# A nanobody against an Actinomycetes N-acetyltransferase

The target is an N-acetyltransferase from Actinomycetes: MSVSVREAPERKRFEVLVDDQVVGFAVYHVEDGRGAIPHTEVDPAHGGRGLASELVHTVLERARQREELILPYCPFVAAYIRKHSEYLDLVPIEERDTFGLSAVS

The starting nanobody, numbered sequentially along its chain: DVQLVESGGGLVQPGGSLRLSCAYSGSISRIYFTDWYRQAPGKERELVAGIYHDRYTGADSTNYADSVKGRFTISRDSAKNTVYLQMNSLKPEDTAVYYCNALLIASGRMGEYWGQGTQVTVSS

Co-folded model of the target and the binder:
Amino acid sequence: MSVSVREAPERKRFEVLVDDQVVGFAVYHVEDGRGAIPHTEVDPAHGGRGLASELVHTVLERARQREELILPYCPFVAAYIRKHSEYLDLVPIEERDTFGLSAVS
Amino acid sequence: DVQLVESGGGLVQPGGSLRLSCAYSGSISRIYFTDWYRQAPGKERELVAGIYHDRYTGADSTNYADSVKGRFTISRDSAKNTVYLQMNSLKPEDTAVYYCNALLIASGRMGEYWGQGTQVTVSS
Repeated sequence: MSVSVREAPERKRFEVLVDDQVVGFAVYHVEDGRGAIPHTEVDPAHGGRGLASELVHTVLERARQREELILPYCPFVAAYIRKHSEYLDLVPIEERDTFGLSAVS
Repeated sequence: DVQLVESGGGLVQPGGSLRLSCAYSGSISRIYFTDWYRQAPGKERELVAGIYHDRYTGADSTNYADSVKGRFTISRDSAKNTVYLQMNSLKPEDTAVYYCNALLIASGRMGEYWGQGTQVTVSS
């Protein structure tokens, strides 16, 4: 069994694959120079395996590598950043209240 | 079994228009993305346009390759389970086989599917 994440920014998404089959995705599209992440989804048949966390980890690492700020509209992504504060600097300071990230230092 | 069937290709003069269709069939409960790709002889397959099927807001999100922006429009008709690619101001360099690709749930499982392709030829 293999897990990988395929970046497809030209298709406005990242995809997570198990044994070369797409089983989940995160919508990612640039608006005003920032990567908006409105939705993530993993096939329930693959639930409970950390696939959503692996997917979000990759999305945020790619954004960090590209020095691209992000807008985590998806509640799962916002919660992930709350638990992994090393990604807080990817969220514009002025937007952090909107996503429930103001209490994170 | 899931099938994606492209249609609407053909021969057209430069400056002309065509509308491609991608029709889905099979036990499909949800469609997330549909993309159009094209492949010219001797070249790699390239993304042309895509649509995210946002069922909650009803406001689909679309994207286009730079080479087709302003000339091509992707849209969908959910009642007919069909996605369209309207191609205007066609140029000889648009000549290719056009394929649709979709990410969807069929028989309870998420999967990626490809159509067989439809030929578009733009020639004087």

All structures and binding outcomes here are computer predictions, not measurements.

## The aromatic residues and CDR3

In round 1, the structural model predicts that the binder mutations Y52->W and G108->N greatly decrease binding. Y52 in CDR2 rests on target V27, while G108 in CDR3 grazes target D43. Both replacements are larger and may crowd the interface, but the variant has no reliable pose to confirm this. The starting design remains the template, the best design so far on which each round builds.

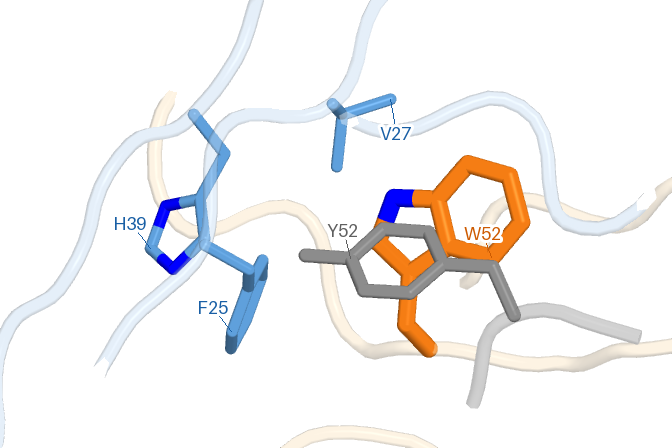
Y52->W beside target F25, V27 and H39, with the old side chain gray, the new one orange and target residues blue. Throughout, dashed lines are the polar contacts of just the one model drawn; the discussion ignores those that don't recur across predictions.

Round 2 puts F33->A, N101->S and M110->Q on the binder; predicted affinity falls far below the template's. F33 lies against target R13 and F25, M110 covers target V22 through F25 and D43, and N101 makes only marginal contact. No dependable pose emerges, plausibly because removing a ring and adding an amide strips nonpolar cover from target F25.

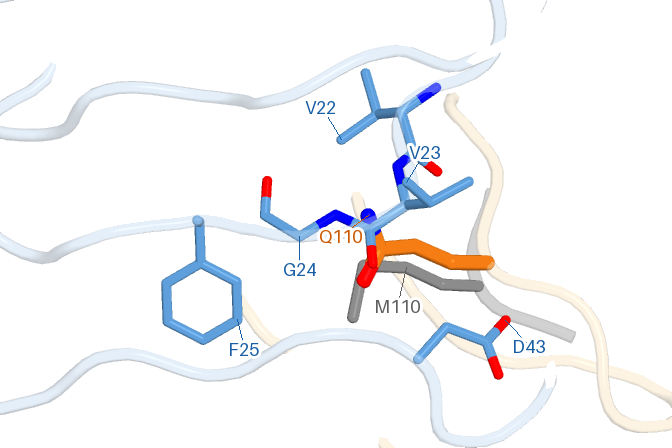
M110->Q laid onto the earlier pose, with target V22, V23, G24, F25 and D43.

In round 3, Y32->F, F33->V and Y56->R lower predicted binding. Y32 loses the hydroxyl that can hydrogen-bond to target E41, and valine has less reach than F33 toward target R13 and F25. Y56 has no stable contact to lose. With the pose uncertain, the cause remains open.

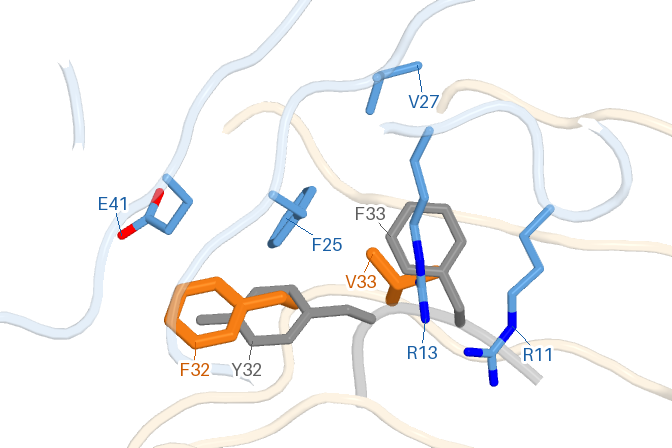
Y32->F and F33->V near target R13, F25, V27 and E41.

According to the model, G108->I and M110->F in round 4 sharply decrease binding. Both positions adjoin target D43, where a branched side chain and a rigid ring may fit less easily than glycine and flexible methionine. The variant cannot be placed with confidence.

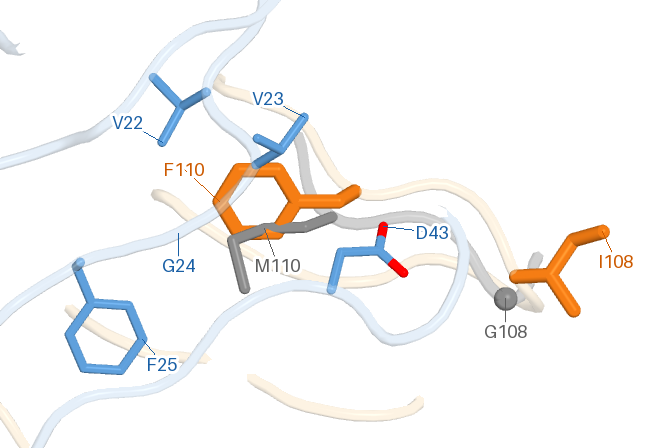
M110->F and G108->I laid onto the earlier pose, with target V22 through F25 and D43.

Round 5 combines Y32->F, Y56->R and M110->L; predicted affinity rises, and the variant becomes the template. F32 gives up the hydrogen bond to target E41 but lies against target F25, H39 and E41. R56 reaches target P38 and Y73, extending the interface. L110 keeps most of methionine's packing, though it loses target V22 and the backbone hydrogen bond to target D43. Nearby, binder R109 settles against target D43 and A45.

Round 3 shares the first two mutations, so the different result lies in keeping F33, introducing L110, or both.

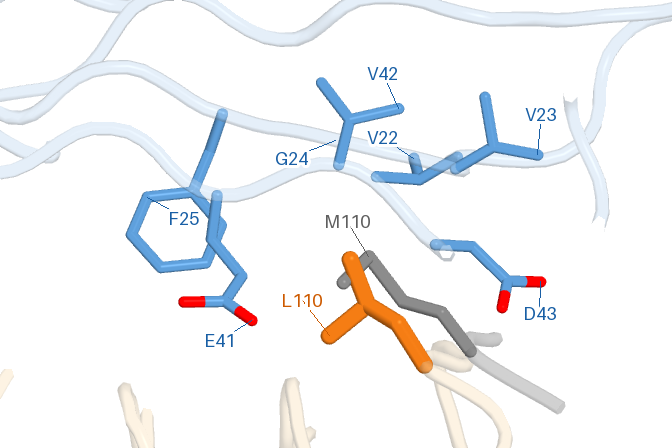
M110->L among target V22 through F25 and E41 through D43.

## Around target E41 and F25

In round 6, L103->I and I105->R raise predicted binding, and both are carried forward. I105 only brushes target E41, whereas R105 forms a salt bridge with it. I103 retains target R13 and F25 but releases V22. Elsewhere, binder R56 gains a salt bridge to target E31, and L110 trades target V23 for E41 and V42. Better charge pairing on this acidic surface is a likely reason, although neither mutation is tested alone.

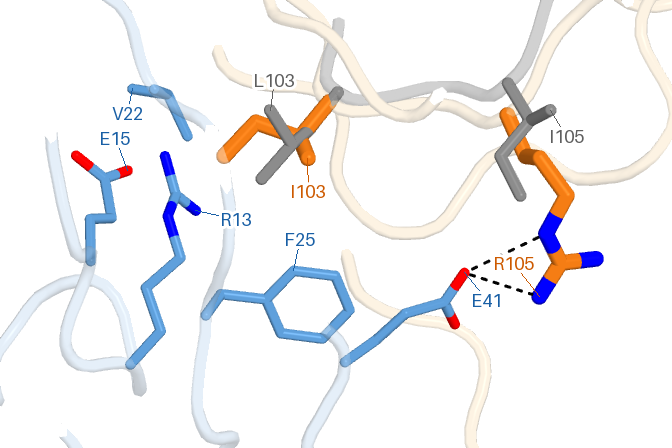
L103->I and I105->R with target R13, V22, F25 and E41.

The model finds that F32->Y and R109->K in round 7 decrease binding. Y32 recovers the hydrogen bond to target E41, but K109 loses arginine's salt bridge to target D43 and its contact with target A45. Binder L110 also slips off target E41 and V42. The shorter lysine may be unable to hold this part of the loop, despite carrying the same charge.

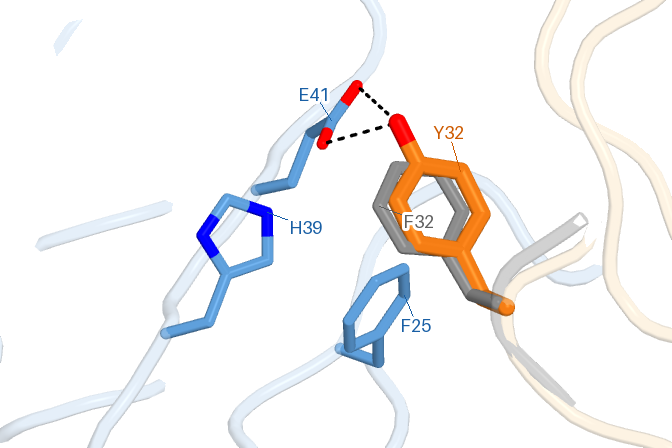
F32->Y with target F25, H39 and E41.

Round 8 introduces I31->V and N101->Y; predicted affinity increases, giving a new template. Position 31 has no lasting target contact before or after. Y101 skims target R13, as asparagine does, and now V22 too. Binder F33 picks up target V27 and binder E112 hydrogen-bonds to the backbone of target V22, while binder Y37 loses its bond to target R11. The mutated residues' own contacts do not explain the gain, which may be indirect.

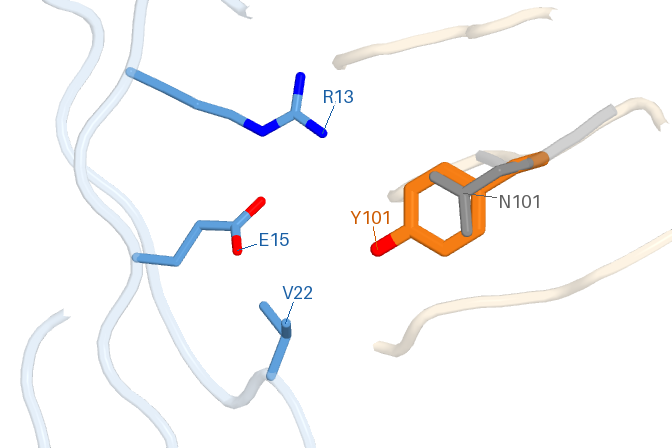
N101->Y near target R13, E15 and V22.

## Position 110 and the CDR2 flank

In round 9, the reversions R56->Y, R105->I and L110->M lower predicted binding steeply. The salt bridges that the arginines make with target E31 and E41 disappear, and the binder adopts a different pose, with Y56 on target D32 and M110 on target P38 and Y73. This suggests that the three replaced residues, taken together, help set the orientation.

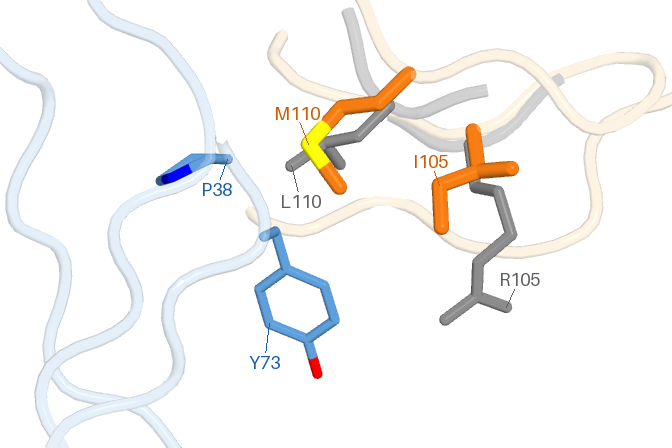
L110->M and R105->I with target P38 and Y73, the old binder laid onto the new pose.

According to the model, Y52->M and L110->I in round 10 greatly decrease binding. M52 still meets target V27, but I110 loses target F25 and E41 and the template's backbone hydrogen bond to target D43. The pose shifts. Isoleucine branches closer to the backbone than leucine and may fit this surface poorly, though losing the ring at 52 could also matter.

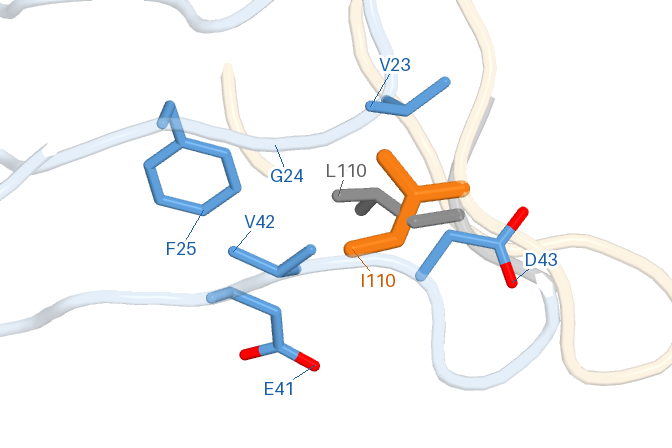
L110->I with target V23, F25, E41, V42 and D43.

Round 11 places G108->A and L110->R on the binder; predicted affinity drops far below the template's. G108 sits lightly against target D43 and P44, and L110 occupies the surface between target F25 and V42. No pose is reliable, but a charge at this packing site may be costly even with acidic residues nearby.

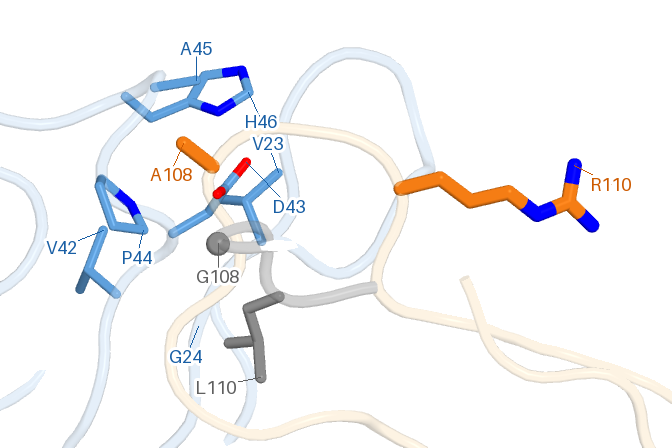
L110->R and G108->A laid onto the earlier pose, with target V23, G24 and V42 through H46.

In round 12, D54->T and E112->F lower predicted binding sharply. T54 loses aspartate's faint contact with target H29 and P38. F112 lies on target V22 and V23, but its ring cannot accept the backbone hydrogen bond that glutamate does. The pose shifts, and binder S61 and T62 lose their bonds to target K12, so the added packing apparently fails to compensate.

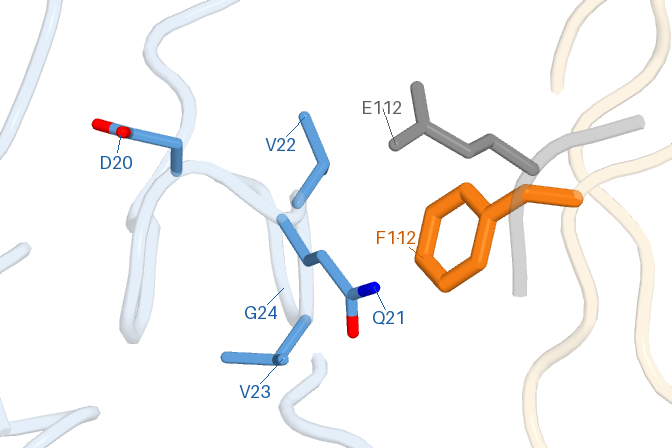
E112->F beside target D20 through G24.

The model predicts that D54->W and L110->E in round 13 strongly decrease binding, leaving no trustworthy pose. Tryptophan adds bulk near target H29 and P38. Glutamate puts a negative charge where leucine touches target E41 and D43, which probably repel it.

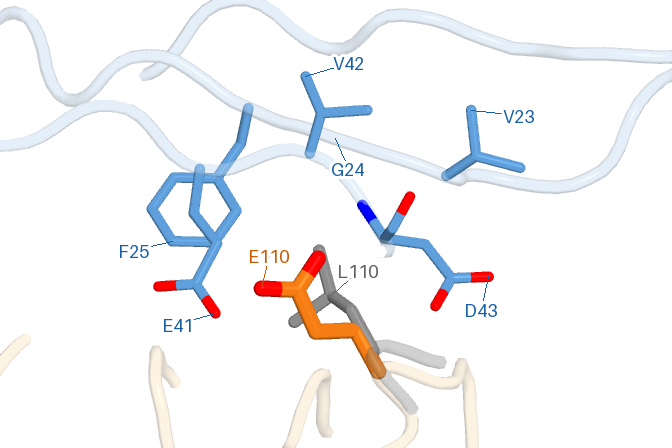
L110->E laid onto the earlier pose, with target F25, E41, V42 and D43.

## The CDR1 rings

Round 14 pairs F32->L with D54->N; predicted affinity is greatly reduced. Leucine lacks the flat face that F32 presents to target F25 and H39. Since D54 hardly meets the target, the lost ring is the likelier cause, though the new pose is unresolved.

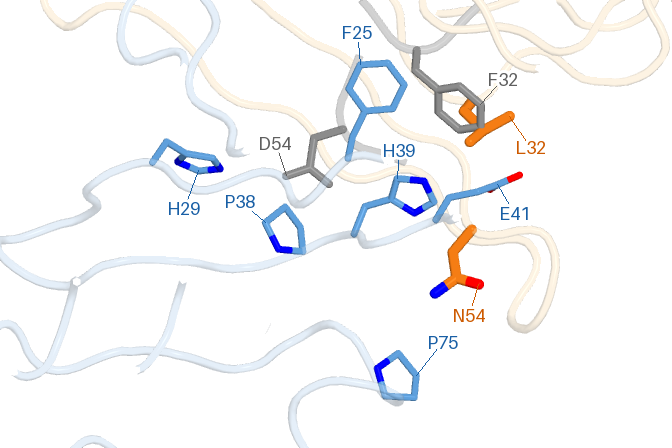
F32->L and D54->N with target F25, H29, P38, H39 and E41.

In round 15, F32->R and F33->G lower predicted binding drastically. In the template both rings touch target F25, with F33 also covering target R13 and V27. The variant has no well-defined pose, consistent with the loss of an aromatic cluster that neither a charged chain nor glycine can replace.

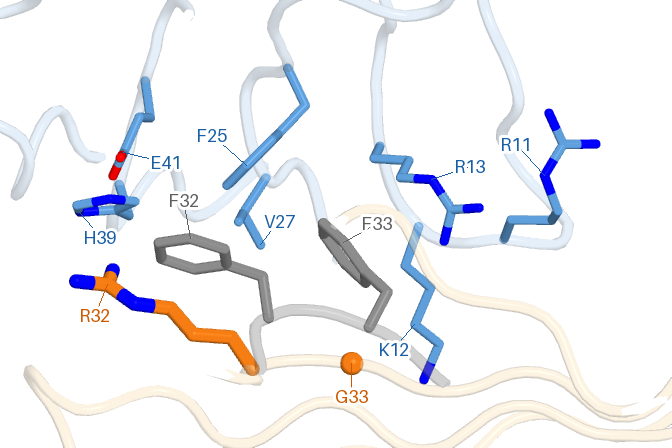
F32->R and F33->G laid onto the earlier pose, with target R13, F25, V27, H39 and E41.

According to the model, F32->Y, F33->Y and D54->Y in round 16 greatly decrease binding. The binder shifts and both CDR1 rings leave target F25, Y32 for target Y73 and T98, and Y33 for target H29 and P38. New hydrogen bonds, from Y33 to target H29 and Y54 to target D32, seem a poor exchange for the original packing.

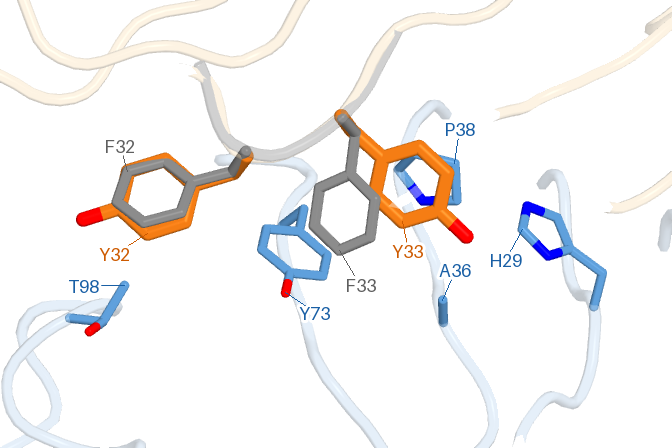
F33->Y and F32->Y with target H29, P38, Y73 and T98, the old binder laid onto the new pose.

## Along CDR3

Round 17 brings Y101->N, I103->L and R105->T; predicted affinity falls far short of the template's. The first two restore starting residues near target R13, while threonine cannot reproduce the salt bridge from R105 to target E41. That loss is a plausible cause, but there is no firm pose to inspect.

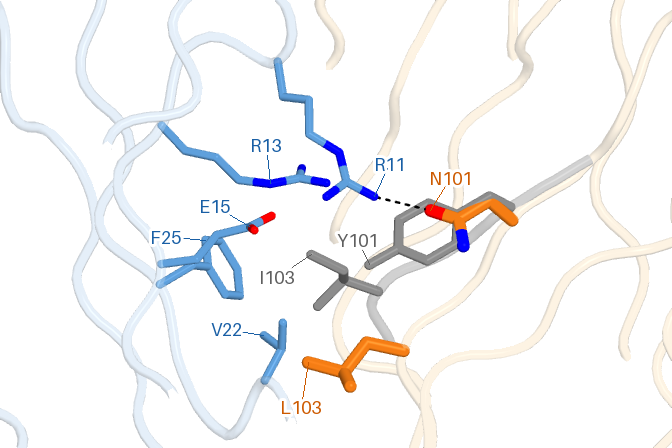
I103->L and Y101->N with target R11, R13, E15, V22 and F25.

In round 18, Y52->I, R109->A and L110->Q lower predicted binding severely. They remove the ring on target V27, the charge paired with target D43 and the nonpolar side chain beside target F25. The pose is uncertain, and any of these losses could contribute.

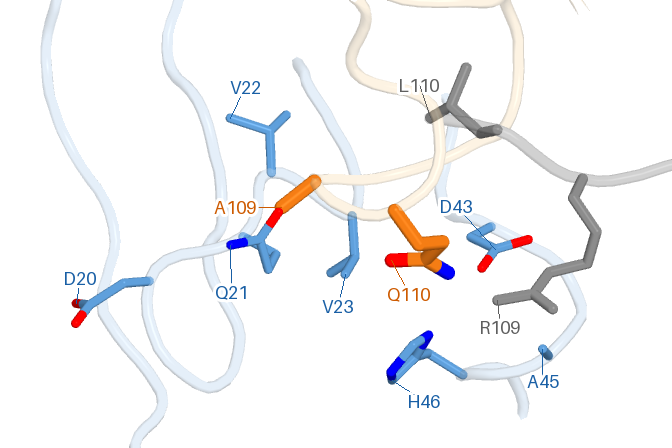
L110->Q and R109->A laid onto the earlier pose, with target V22, V23, D43 and A45.

The model predicts that I103->V, G108->L and R109->Q in round 19 greatly decrease binding. V103 keeps target F25 but loses R13, and L108, like glycine, only grazes target D43 and P44. Neutral Q109 gives up the salt bridge to target D43, and binder L110 loses its backbone bond to the same residue, suggesting a loosened loop.

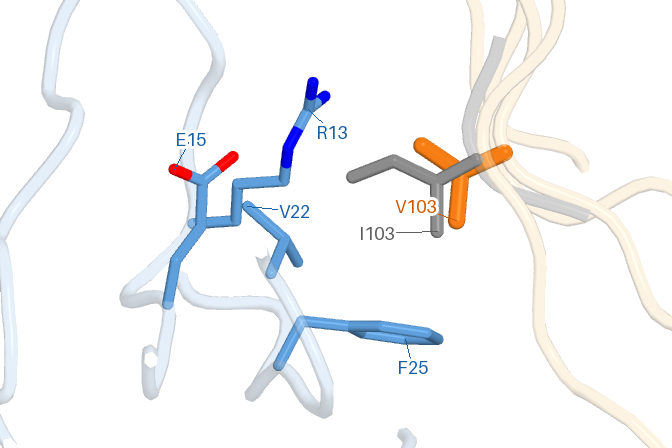
I103->V with target R13, E15, V22 and F25.

## The whole interface

The best design is the template from round 8, predicted to bind far better than the start. It carries I31->V, Y32->F, Y56->R, N101->Y, L103->I, I105->R and M110->L.

Its sequence: DVQLVESGGGLVQPGGSLRLSCAYSGSISRVFFTDWYRQAPGKERELVAGIYHDRRTGADSTNYADSVKGRFTISRDSAKNTVYLQMNSLKPEDTAVYYCYAILRASGRLGEYWGQGTQVTVSS

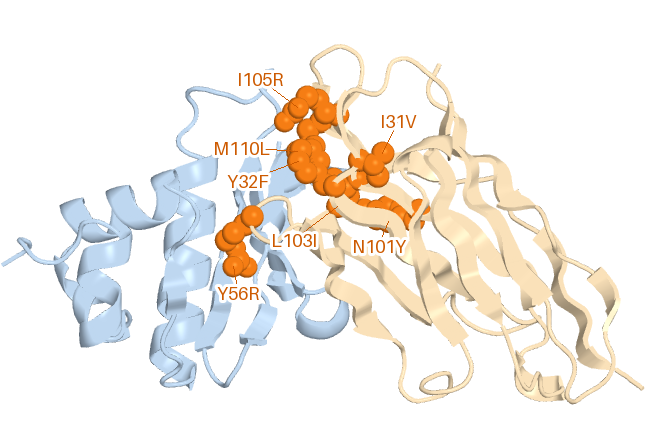
The final complex, with the target pale blue, the binder pale orange and side chains that differ from the start as orange spheres.

The predictions favor a binder that surrounds target F25 with nonpolar side chains: phenylalanines at 32 and 33, isoleucine at 103 and leucine at 110, with Y52 on neighboring target V27. Around this core they favor arginines at 56, 105 and 109, paired with target E31, E41 and D43 respectively. Binder D35 pairs with target R13, E112 bonds to the backbone of target V22, and framework residues 47 and 61 to 63 hold target E10 through K12.

Because the mutations come in groups, individual preferences remain inferences. The predictions argue against shrinking or hydroxylating the CDR1 rings, replacing Y52 or the three arginines, and putting a polar, charged, aromatic or beta-branched residue at 110. They favor keeping the nonpolar core and its surrounding salt bridges over gaining a hydrogen bond at their expense.